Tuning a nanobody against the urease accessory protein UreE

The target is UreE from Alphaproteobacteria, an accessory protein that helps deliver nickel to urease.

Target sequence: MLMIARILGASDDPDLHARLHAHEHADTREWVTLSRADLARRRMRVASDRGTEIAIALPRDTPLFDGAVLHLDAARAIVVRMEAEEWLRLRPRDTDAALRIGYHAGNLHWRARFEGDDLLVALERPRATYLDRLAAFLADGDIRLIGTGGDDETKTPARAGGRA

Starting nanobody: EVQLVESGGGLVQAGESLRLSCAASGSISSFNSIGWYRQPPGKQREGVAAIIGDLVTGYAESVKGRFAISKANAKNTVYLQMNSLRPEDTAVYYCKVTYGFREYWGQGTQVTVSS

Predicted structure:
Amino acid sequence: MLMIARILGASDDPDLHARLHAHEHADTREWVTLSRADLARRRMRVASDRGTEIAIALPRDTPLFDGAVLHLDAARAIVVRMEAEEWLRLRPRDTDAALRIGYHAGNLHWRARFEGDDLLVALERPRATYLDRLAAFLADGDIRLIGTGGDDETKTPARAGGRA
Amino acid sequence: EVQLVESGGGLVQAGESLRLSCAASGSISSFNSIGWYRQPPGKQREGVAAIIGDLVTGYAESVKGRFAISKANAKNTVYLQMNSLRPEDTAVYYCKVTYGFREYWGQGTQVTVSS
């Protein structure tokens, strides 16, 4: 159980950048994914995406925020990530299309998850940005876009990651 | 099964405008993509413009600012507005949609632009 009583800084802080970047490359950066409601809390027990158990007990004047660095040492970095509120749901035609779209999303560093045969991509930038990068897949019939616009299938999927 | 019928082609003089229509047998709001392609005489078929989801994209560089793709969901019809036509725009124009995982093509409509 890792005890967190303060925030070390923001993930975009120049003083932390080199160390956080090193953990990203070494695959030792861990995420604690929190909802918007969770960011208002100061005390909670959560788990990272790697299973590290964390007890947060912050002072009242210390808000949680997207990108908050909770822990940073030689072994790992643990950073808060806000849960995505909107997702793009992509249904591949077959296994070949699934592999190609999964690789494409990974190469573009998209936050993604899987539900059954579908790839869900978090909309962290304007939707058009993602559609433009998917245009060839959609035009060729390799993938199908499920529940575009106001359809319930594009709304918040079941939670993944970061808490106990 | 989706069926597509293009119309609106013909012979025009350079500088004139033409609007192509593509009538679809299915609801165009459910298509993954909608696009116009053209095949100039003796050349490979090339993309002209597309609607991907709700994004208008894919304009060929040679048509940017002159052509506009649009759709009318209530009429199940896709349009290509072609302004300031040039002789090099002479081609057979095809409507293509992708629905589910399959591509569907129209029969094509001839556009001929004389100098």
């Amino acid at each position: 159980m890792l005890m967190i009583a303060r925030i070390l800084g923001a993930s975009d802080d120049p003083d932390l950048h080199a160390r956080l970047h090193a953990h990203e490359h070494a695959d030792t950066r861990e995420w604690v994914t929190l909802s918007r409601a969770d960011l208002a809390r100061r005390r909670m027990r959560v788990a990272s995406d790697r299973g590290t158990e964390i007890a947060i007990a912050l002072p009242r004047d210390t808000p949680l925020f997207d990108g908050a660095v909770l822990h940073l040492d030689a072994a790992r970095a643990i950073v808060v990530r806000m849960e995505a509120e909107e997702w793009l749901r992509l249904r591949p035609r077959d296994t070949d299309a699934a592999l190609r779209i999964g690789y494409h999303a990974g190469n573009l560093h998209w936050r993604a998850r899987f539900e059954g045969d579908d790839l869900l991509v978090a909309l962290e930038r304007p939707r058009a940005t993602y559609l433009d990068r998917l245009a060839a897949f959609l035009a060729d019939g390799d993938i199908r876009l499920i529940g575009t616009g106001g359809d319930d299938e594009t709304k918040t999927p079941a939670r993944a990651g970061g808490r106990a | 099964e989706v069926q597509l019928v293009e119309s609106g082609g013909g012979l025009v003089q350079a500088g004139e405008s033409l609007r192509l229509s593509c009538a679809a047998s299915g609801s165009i709001s459910s298509f993954n993509s909608i696009g116009w392609y053209r095949q100039p005489p003796g050349k490979q078929r090339e993309g002209v413009a597309a609607i991907i989801g709700d994004l208008v994209t894919g304009y060929a560089e040679s048509v940017k600012g002159r052509f506009a793709i649009s759709k009318a969901n209530a009429k199940n019809t896709v349009y290509l507005q072609m302004n300031s036509l040039r002789p090099e725009d002479t081609a057979v124009y095809y409507c293509k949609v992708t629905y589910g995982f399959r591509e569907y093509w129209g029969q094509g409509t001839q556009v001929t632009v004389s100098s």

The site on UreE comprises a helical stretch from Arg127 to Asp140, the loop and strand that follow it through Leu145, and the neighboring segment Arg91 to Arg93. The nanobody's CDR2 loop lies along the helix, CDR1 meets the helix end and the strand, and CDR3 reaches from the helix end to the neighboring segment. Residues are numbered sequentially along each chain, not by an antibody scheme.

All structures and binding changes here are computational predictions, not experimental observations. Each trial mutates the template, meaning the best design so far.

Trial 1. N32K, in CDR1, is predicted to bind far worse. The template's Asn32 hydrogen-bonds to the backbone of target Ile143 and rests against target Arg144, whereas the lysine variant cannot be placed reliably. A longer, positive side chain beside that arginine probably brings repulsion or crowding.

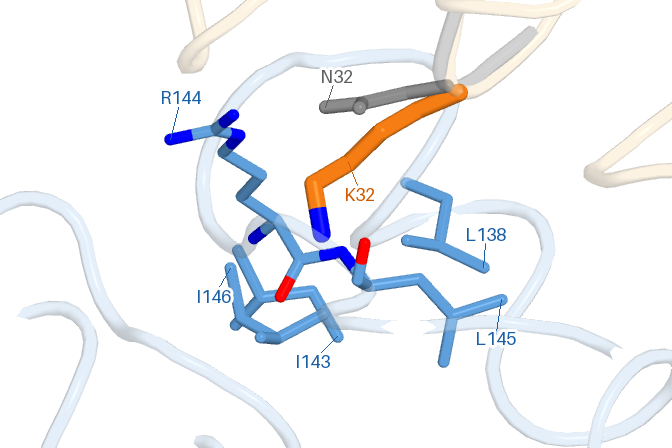
N32K laid onto the template's pose near target Ile143 and Arg144, with the old side chain gray, the new one orange and target residues blue. Throughout, dashed lines are the polar contacts of just the one model drawn; only those that persist from model to model count as bonds in the text.

Trial 2. With G100R in CDR3, predicted binding is far worse. The binder's Gly100 only grazes target Arg144, and the variant has no dependable bound structure. Added bulk and positive charge near that arginine are plausible causes.

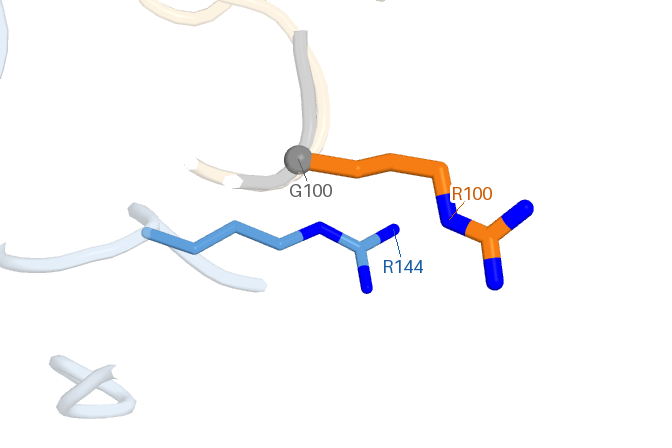
G100R laid onto the template's pose beside target Arg144.

Trial 3. Combining N32S and S33D gives a design predicted to bind far worse, with no convincing placement on UreE. Serine may be too short to keep the hydrogen bond of binder Asn32. Binder Ser33 sits against target Ala139, where an aspartate could be repelled by the target's adjacent Asp140. Either mutation could be responsible.

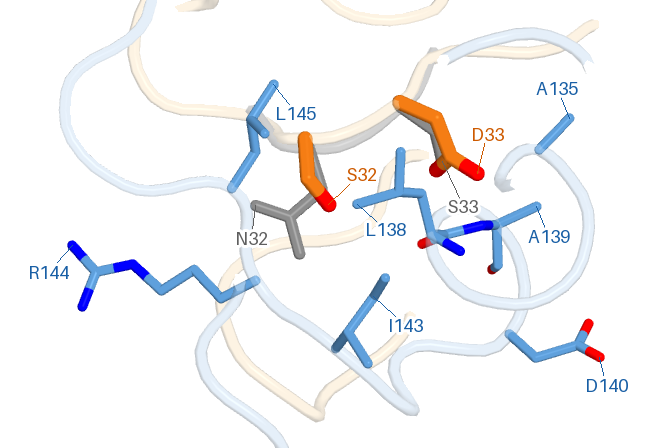
N32S and S33D laid onto the template's pose near target Ala139, Asp140 and Ile143.

Trial 4. E103Q, in CDR3, is predicted to bind far better. The binder's Glu103 holds a negative charge close to target Asp140, while Gln103 packs against that residue and hydrogen-bonds to its backbone. The similarly sized amide probably helps by removing repulsion and supplying a hydrogen-bond donor. Elsewhere, binder Asn32 gains a bond to the backbone of target Leu138 and binder Val56 meets target Ala128, although some contacts go, including the bond from binder Thr57 to target Asp132. This design becomes the template.

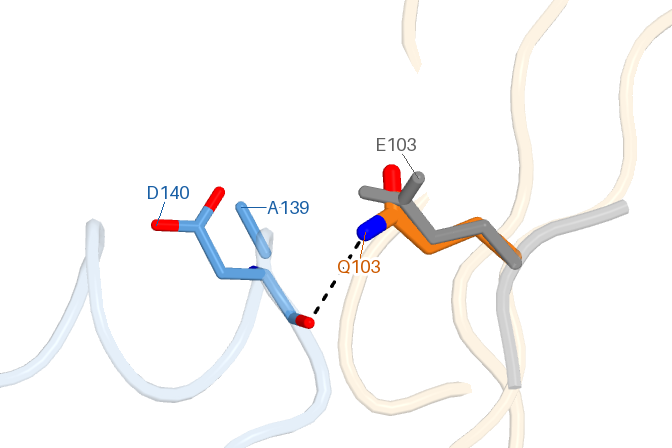
E103Q with target Ala139 and Asp140.

Trial 5. N32D with L55E is predicted to bind about the same. The binder's Asp32 trades hydrogen bonds to the backbone of target Leu138 and Ile143 for one to Leu145 and a salt bridge with Arg144. In CDR2, Glu55 forms a salt bridge with target Arg127 but loses the leucine's contact with target Ala128. The new ion pairs may only repay the lost contacts and the cost of drawing charges out of water. Neither mutation is kept.

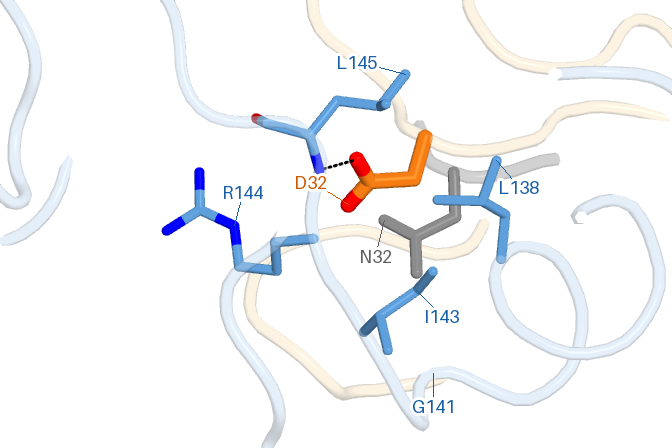
N32D with target Leu138, Ile143, Arg144 and Leu145.

Trial 6. G58K and F101Y together are predicted to bind better. In CDR2, Gly58 has no lasting contact, but Lys58 forms a salt bridge with target Asp132 and lies against target Ala135. In CDR3, Tyr101 retains much of the phenylalanine's packing and adds hydrogen bonds to the backbone of target Arg91 and Pro92, as its hydroxyl allows. Their contributions cannot be separated, and both enter the template.

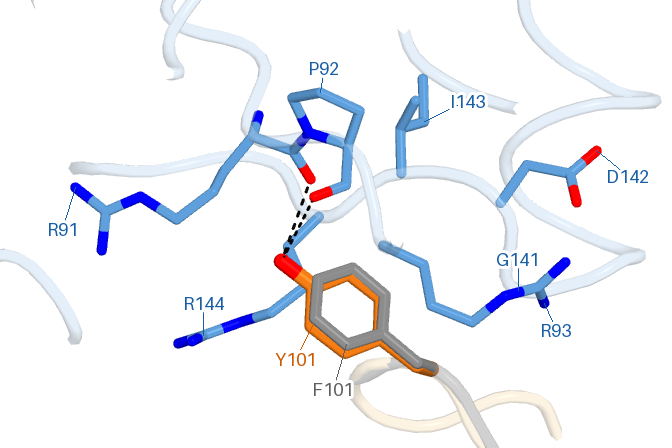
F101Y with target Arg91, Pro92, Arg93 and Arg144.

Trial 7. S33D plus Y101W makes predicted binding far worse. The binder's Asp33 presses against target Ala139, and its Trp101 still packs but lacks the tyrosine's hydrogen bonds. The nanobody shifts, and its Asn32 loses the bond to target Leu138. Both designs containing S33D have fared badly, which casts suspicion on it, though the larger ring may also be at fault.

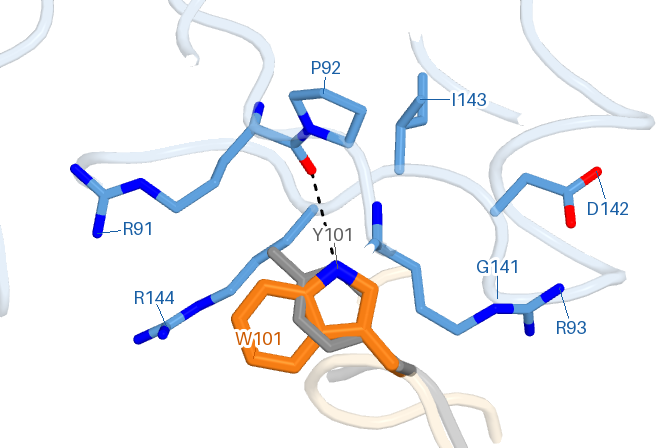
Y101W with target Arg91, Pro92, Arg93 and Arg144.

Trial 8. The pair L55G and Q103K is predicted to bind worse. Removing the binder's Leu55 side chain ends its packing against target Arg127, Ala128 and Leu131. Binder Lys103 touches target Asp140 but loses the backbone hydrogen bond and, despite the opposite charge, forms no salt bridge. Binder Asn32 also loses its bond to target Leu138. A salt bridge gained between binder Asp54 and target Arg127 apparently cannot compensate.

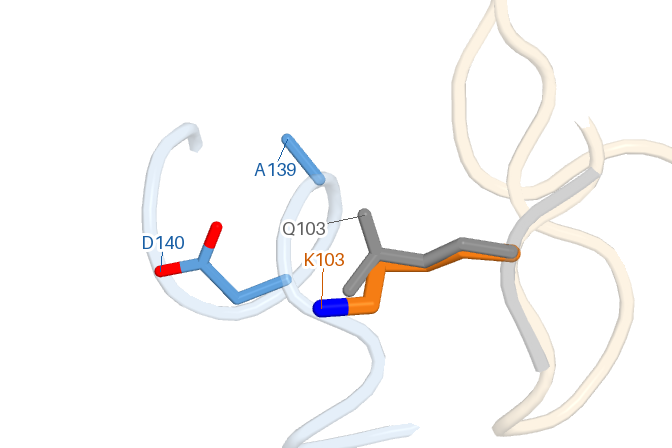
Q103K near target Ala139 and Asp140, with the template laid onto the new pose.

Trial 9. With N32D and G100N, the nanobody is predicted to bind better. Its Asp32 exchanges the asparagine's hydrogen bonds for one to the backbone of target Leu145, and packs against target Leu138 and Arg144. A carboxylate plausibly suits that positive neighborhood. Binder Asn100 only brushes the same arginine, while binder Tyr101 gains a backbone hydrogen bond with target Arg93. Since N32D brought no net gain alongside L55E, it cannot take sole credit. Both mutations join the template.

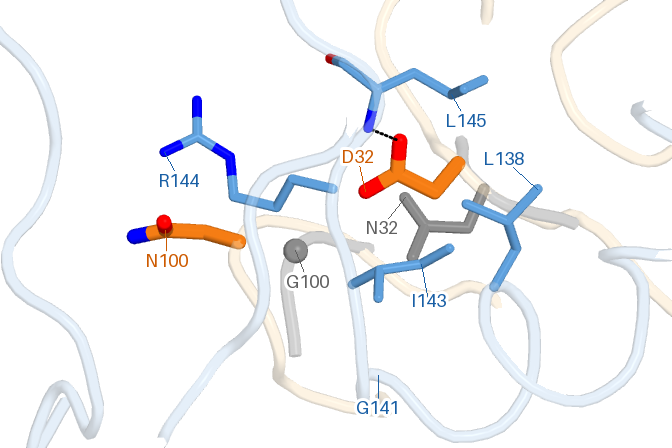
N32D and G100N with target Leu138, Arg144 and Leu145.

Trial 10. I34V with L55E leaves predicted binding essentially unchanged. Neither side chain at CDR1 position 34 keeps contact with UreE. Binder Glu55 again swaps packing against target Ala128 for a salt bridge with target Arg127, seemingly an even exchange. The template stands.

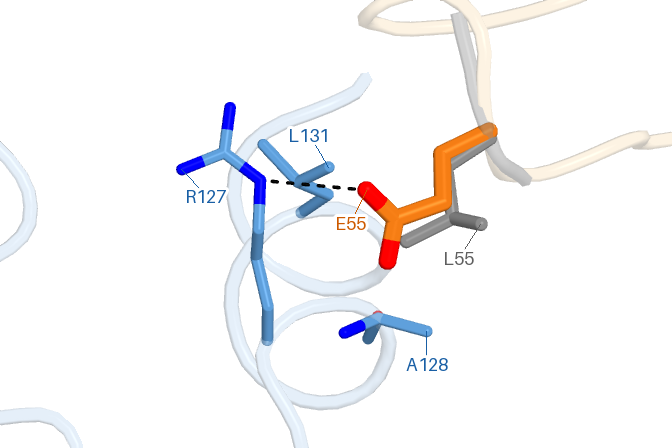
L55E with target Arg127, Ala128 and Leu131.

Trial 11. S30G and S33A, both in CDR1, are predicted to bind about as well as the template. Binder position 30 has no stable contact before or after, and Ala33 rests on target Ala139 just as serine does. The serine hydroxyl therefore looks dispensable, but neither mutation is carried forward.

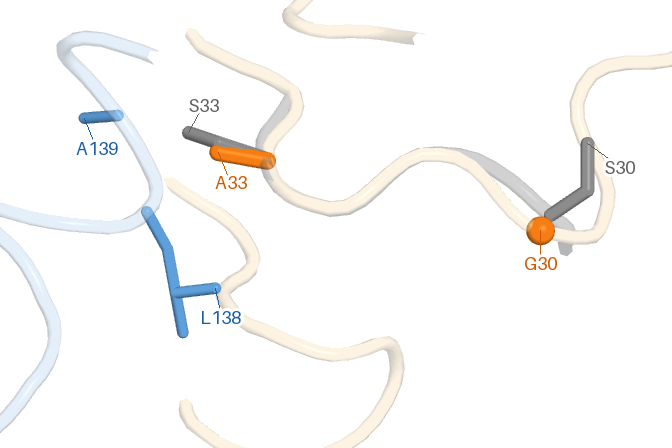
S30G and S33A with target Leu138 and Ala139.

Trial 12. Pairing S30G with I34V makes no appreciable difference to predicted binding. Neither binder position engages the target steadily in either design, which probably explains the tolerance. The template is retained.

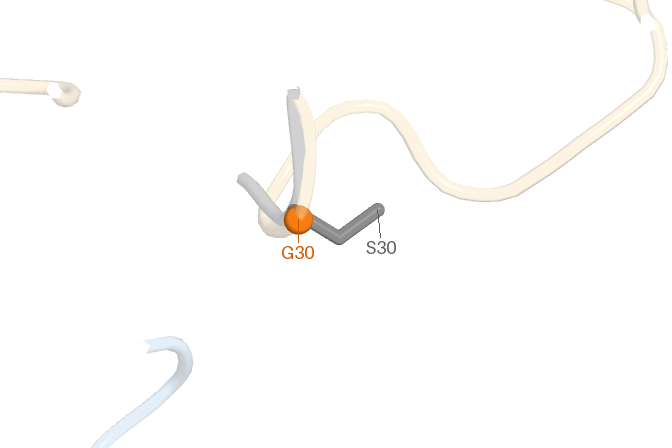
S30G, with no target residue close enough to be drawn.

Trial 13. L55K with Y101V is predicted to bind far worse. The binder's Lys55 loses the leucine's hold on the helix, perhaps repelled by target Arg127. Binder Val101 keeps some packing but loses the tyrosine's hydrogen bonds and no longer reaches target Arg91 or Pro92. Binder Asn100 gains a bond to target Arg144, while binder Thr98 stops packing against target Ala139. With two contact patches disturbed, the blame cannot be apportioned.

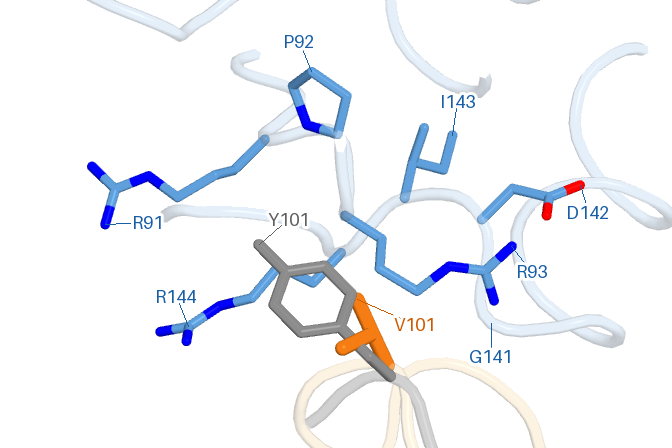
Y101V with target Arg91, Pro92, Arg93 and Ile143.

Trial 14. D32N together with S33R is predicted to bind far worse, and no trustworthy complex emerges. Earlier templates accommodate Asn32, so the likelier culprit is binder Arg33, which puts a long, charged side chain where serine fits against target Ala139.

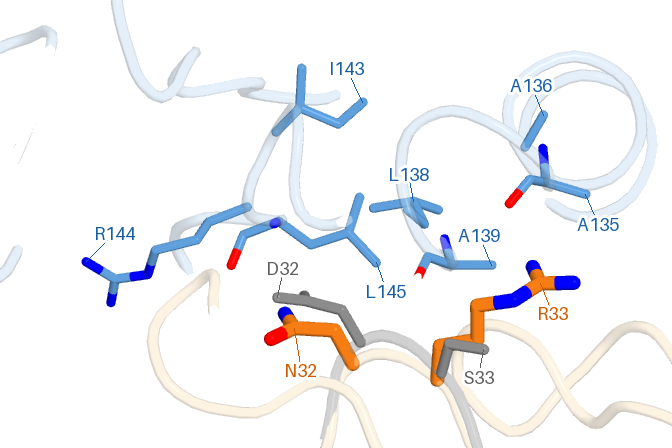
D32N and S33R laid onto the template's pose near target Leu138, Ala139 and Arg144.

Trial 15. S30G alone is predicted to bind about the same and is not adopted. Neither serine nor glycine holds a target contact here. The backbone hydrogen bond between binder Tyr101 and target Arg93 disappears, suggesting that this particular bond matters little.

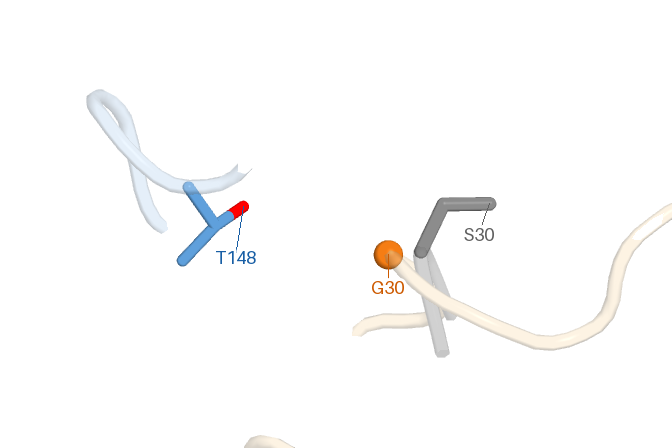
S30G with target Thr148.

Trial 16. For D32E with L55F, predicted binding is worse. The binder's Glu32 makes a salt bridge with target Arg144 but gives up the backbone bond to target Leu145, possibly because it is too long. Binder Phe55 misses the leucine's contact with target Ala128, and binder Tyr101 loses its bond to target Pro92. Either larger side chain could spoil the fit.

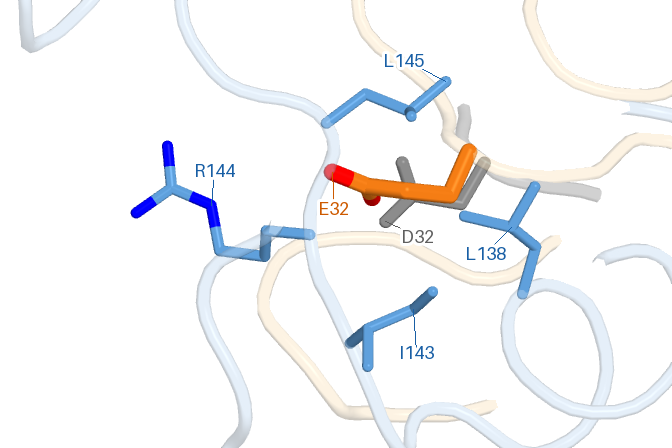
D32E with target Leu138, Arg144 and Leu145.

Trial 17. S33R on its own is predicted to bind far worse. The template's Ser33 nestles against target Ala139, whereas the arginine variant finds no reliable position. This mutation is thus enough to account for trial 14, most likely because there is little room against the helix.

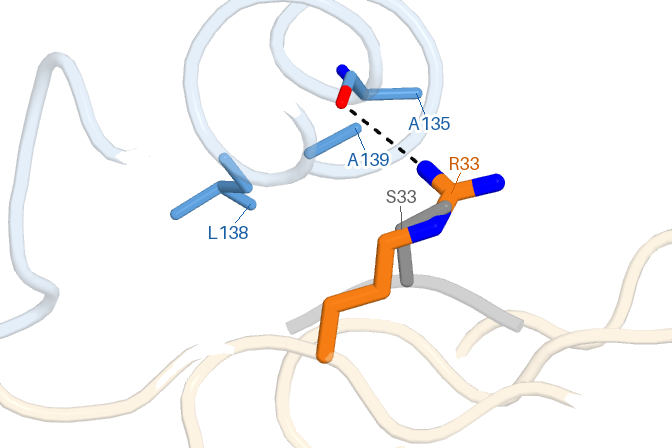
S33R laid onto the template's pose near target Ala135, Leu138 and Ala139.

The best design is the template established in trial 9. It carries N32D, G58K, G100N, F101Y and E103Q, has a confidently modelled interface, and is predicted to bind far better than the starting nanobody.

Final sequence: EVQLVESGGGLVQAGESLRLSCAASGSISSFDSIGWYRQPPGKQREGVAAIIGDLVTKYAESVKGRFAISKANAKNTVYLQMNSLRPEDTAVYYCKVTYNYRQYWGQGTQVTVSS

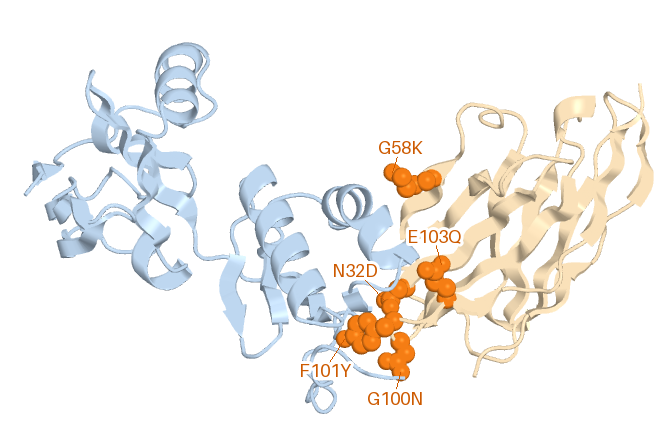
The final complex, with UreE pale blue, the nanobody pale orange and the side chains that differ from the start as orange spheres.

In CDR3, the predictions favor a neutral amide at position 103, facing target Asp140, and this is the only gain traced to a single mutation. They also favor tyrosine at binder position 101, combining ring packing with bonds to the backbone of target Arg91 and Pro92, lysine at 58 opposite target Asp132, and aspartate at 32 beside target Arg144 and Leu145. Each of these arrived in a pair, the aspartate with binder Asn100. Along the target helix, the binder's Ile52, Leu55 and Val56 supply nonpolar packing, though glutamate serves about equally at 55, and its Lys96 and Thr98 bond to the backbone of target Ala139.

The predictions also favor a small serine or alanine at binder position 33, while the modest changes tried at 30 and 34 make little difference. They disfavor positive side chains at binder positions 32 and 100, near target Arg144, and arginine or probably aspartate at 33. On the weaker evidence of paired mutations, they argue against serine or glutamate at 32, glycine, lysine or phenylalanine at 55, tryptophan or valine at 101, and lysine at 103. On this surface, a salt bridge gained at the expense of packing or backbone hydrogen bonds is not enough to improve predicted binding.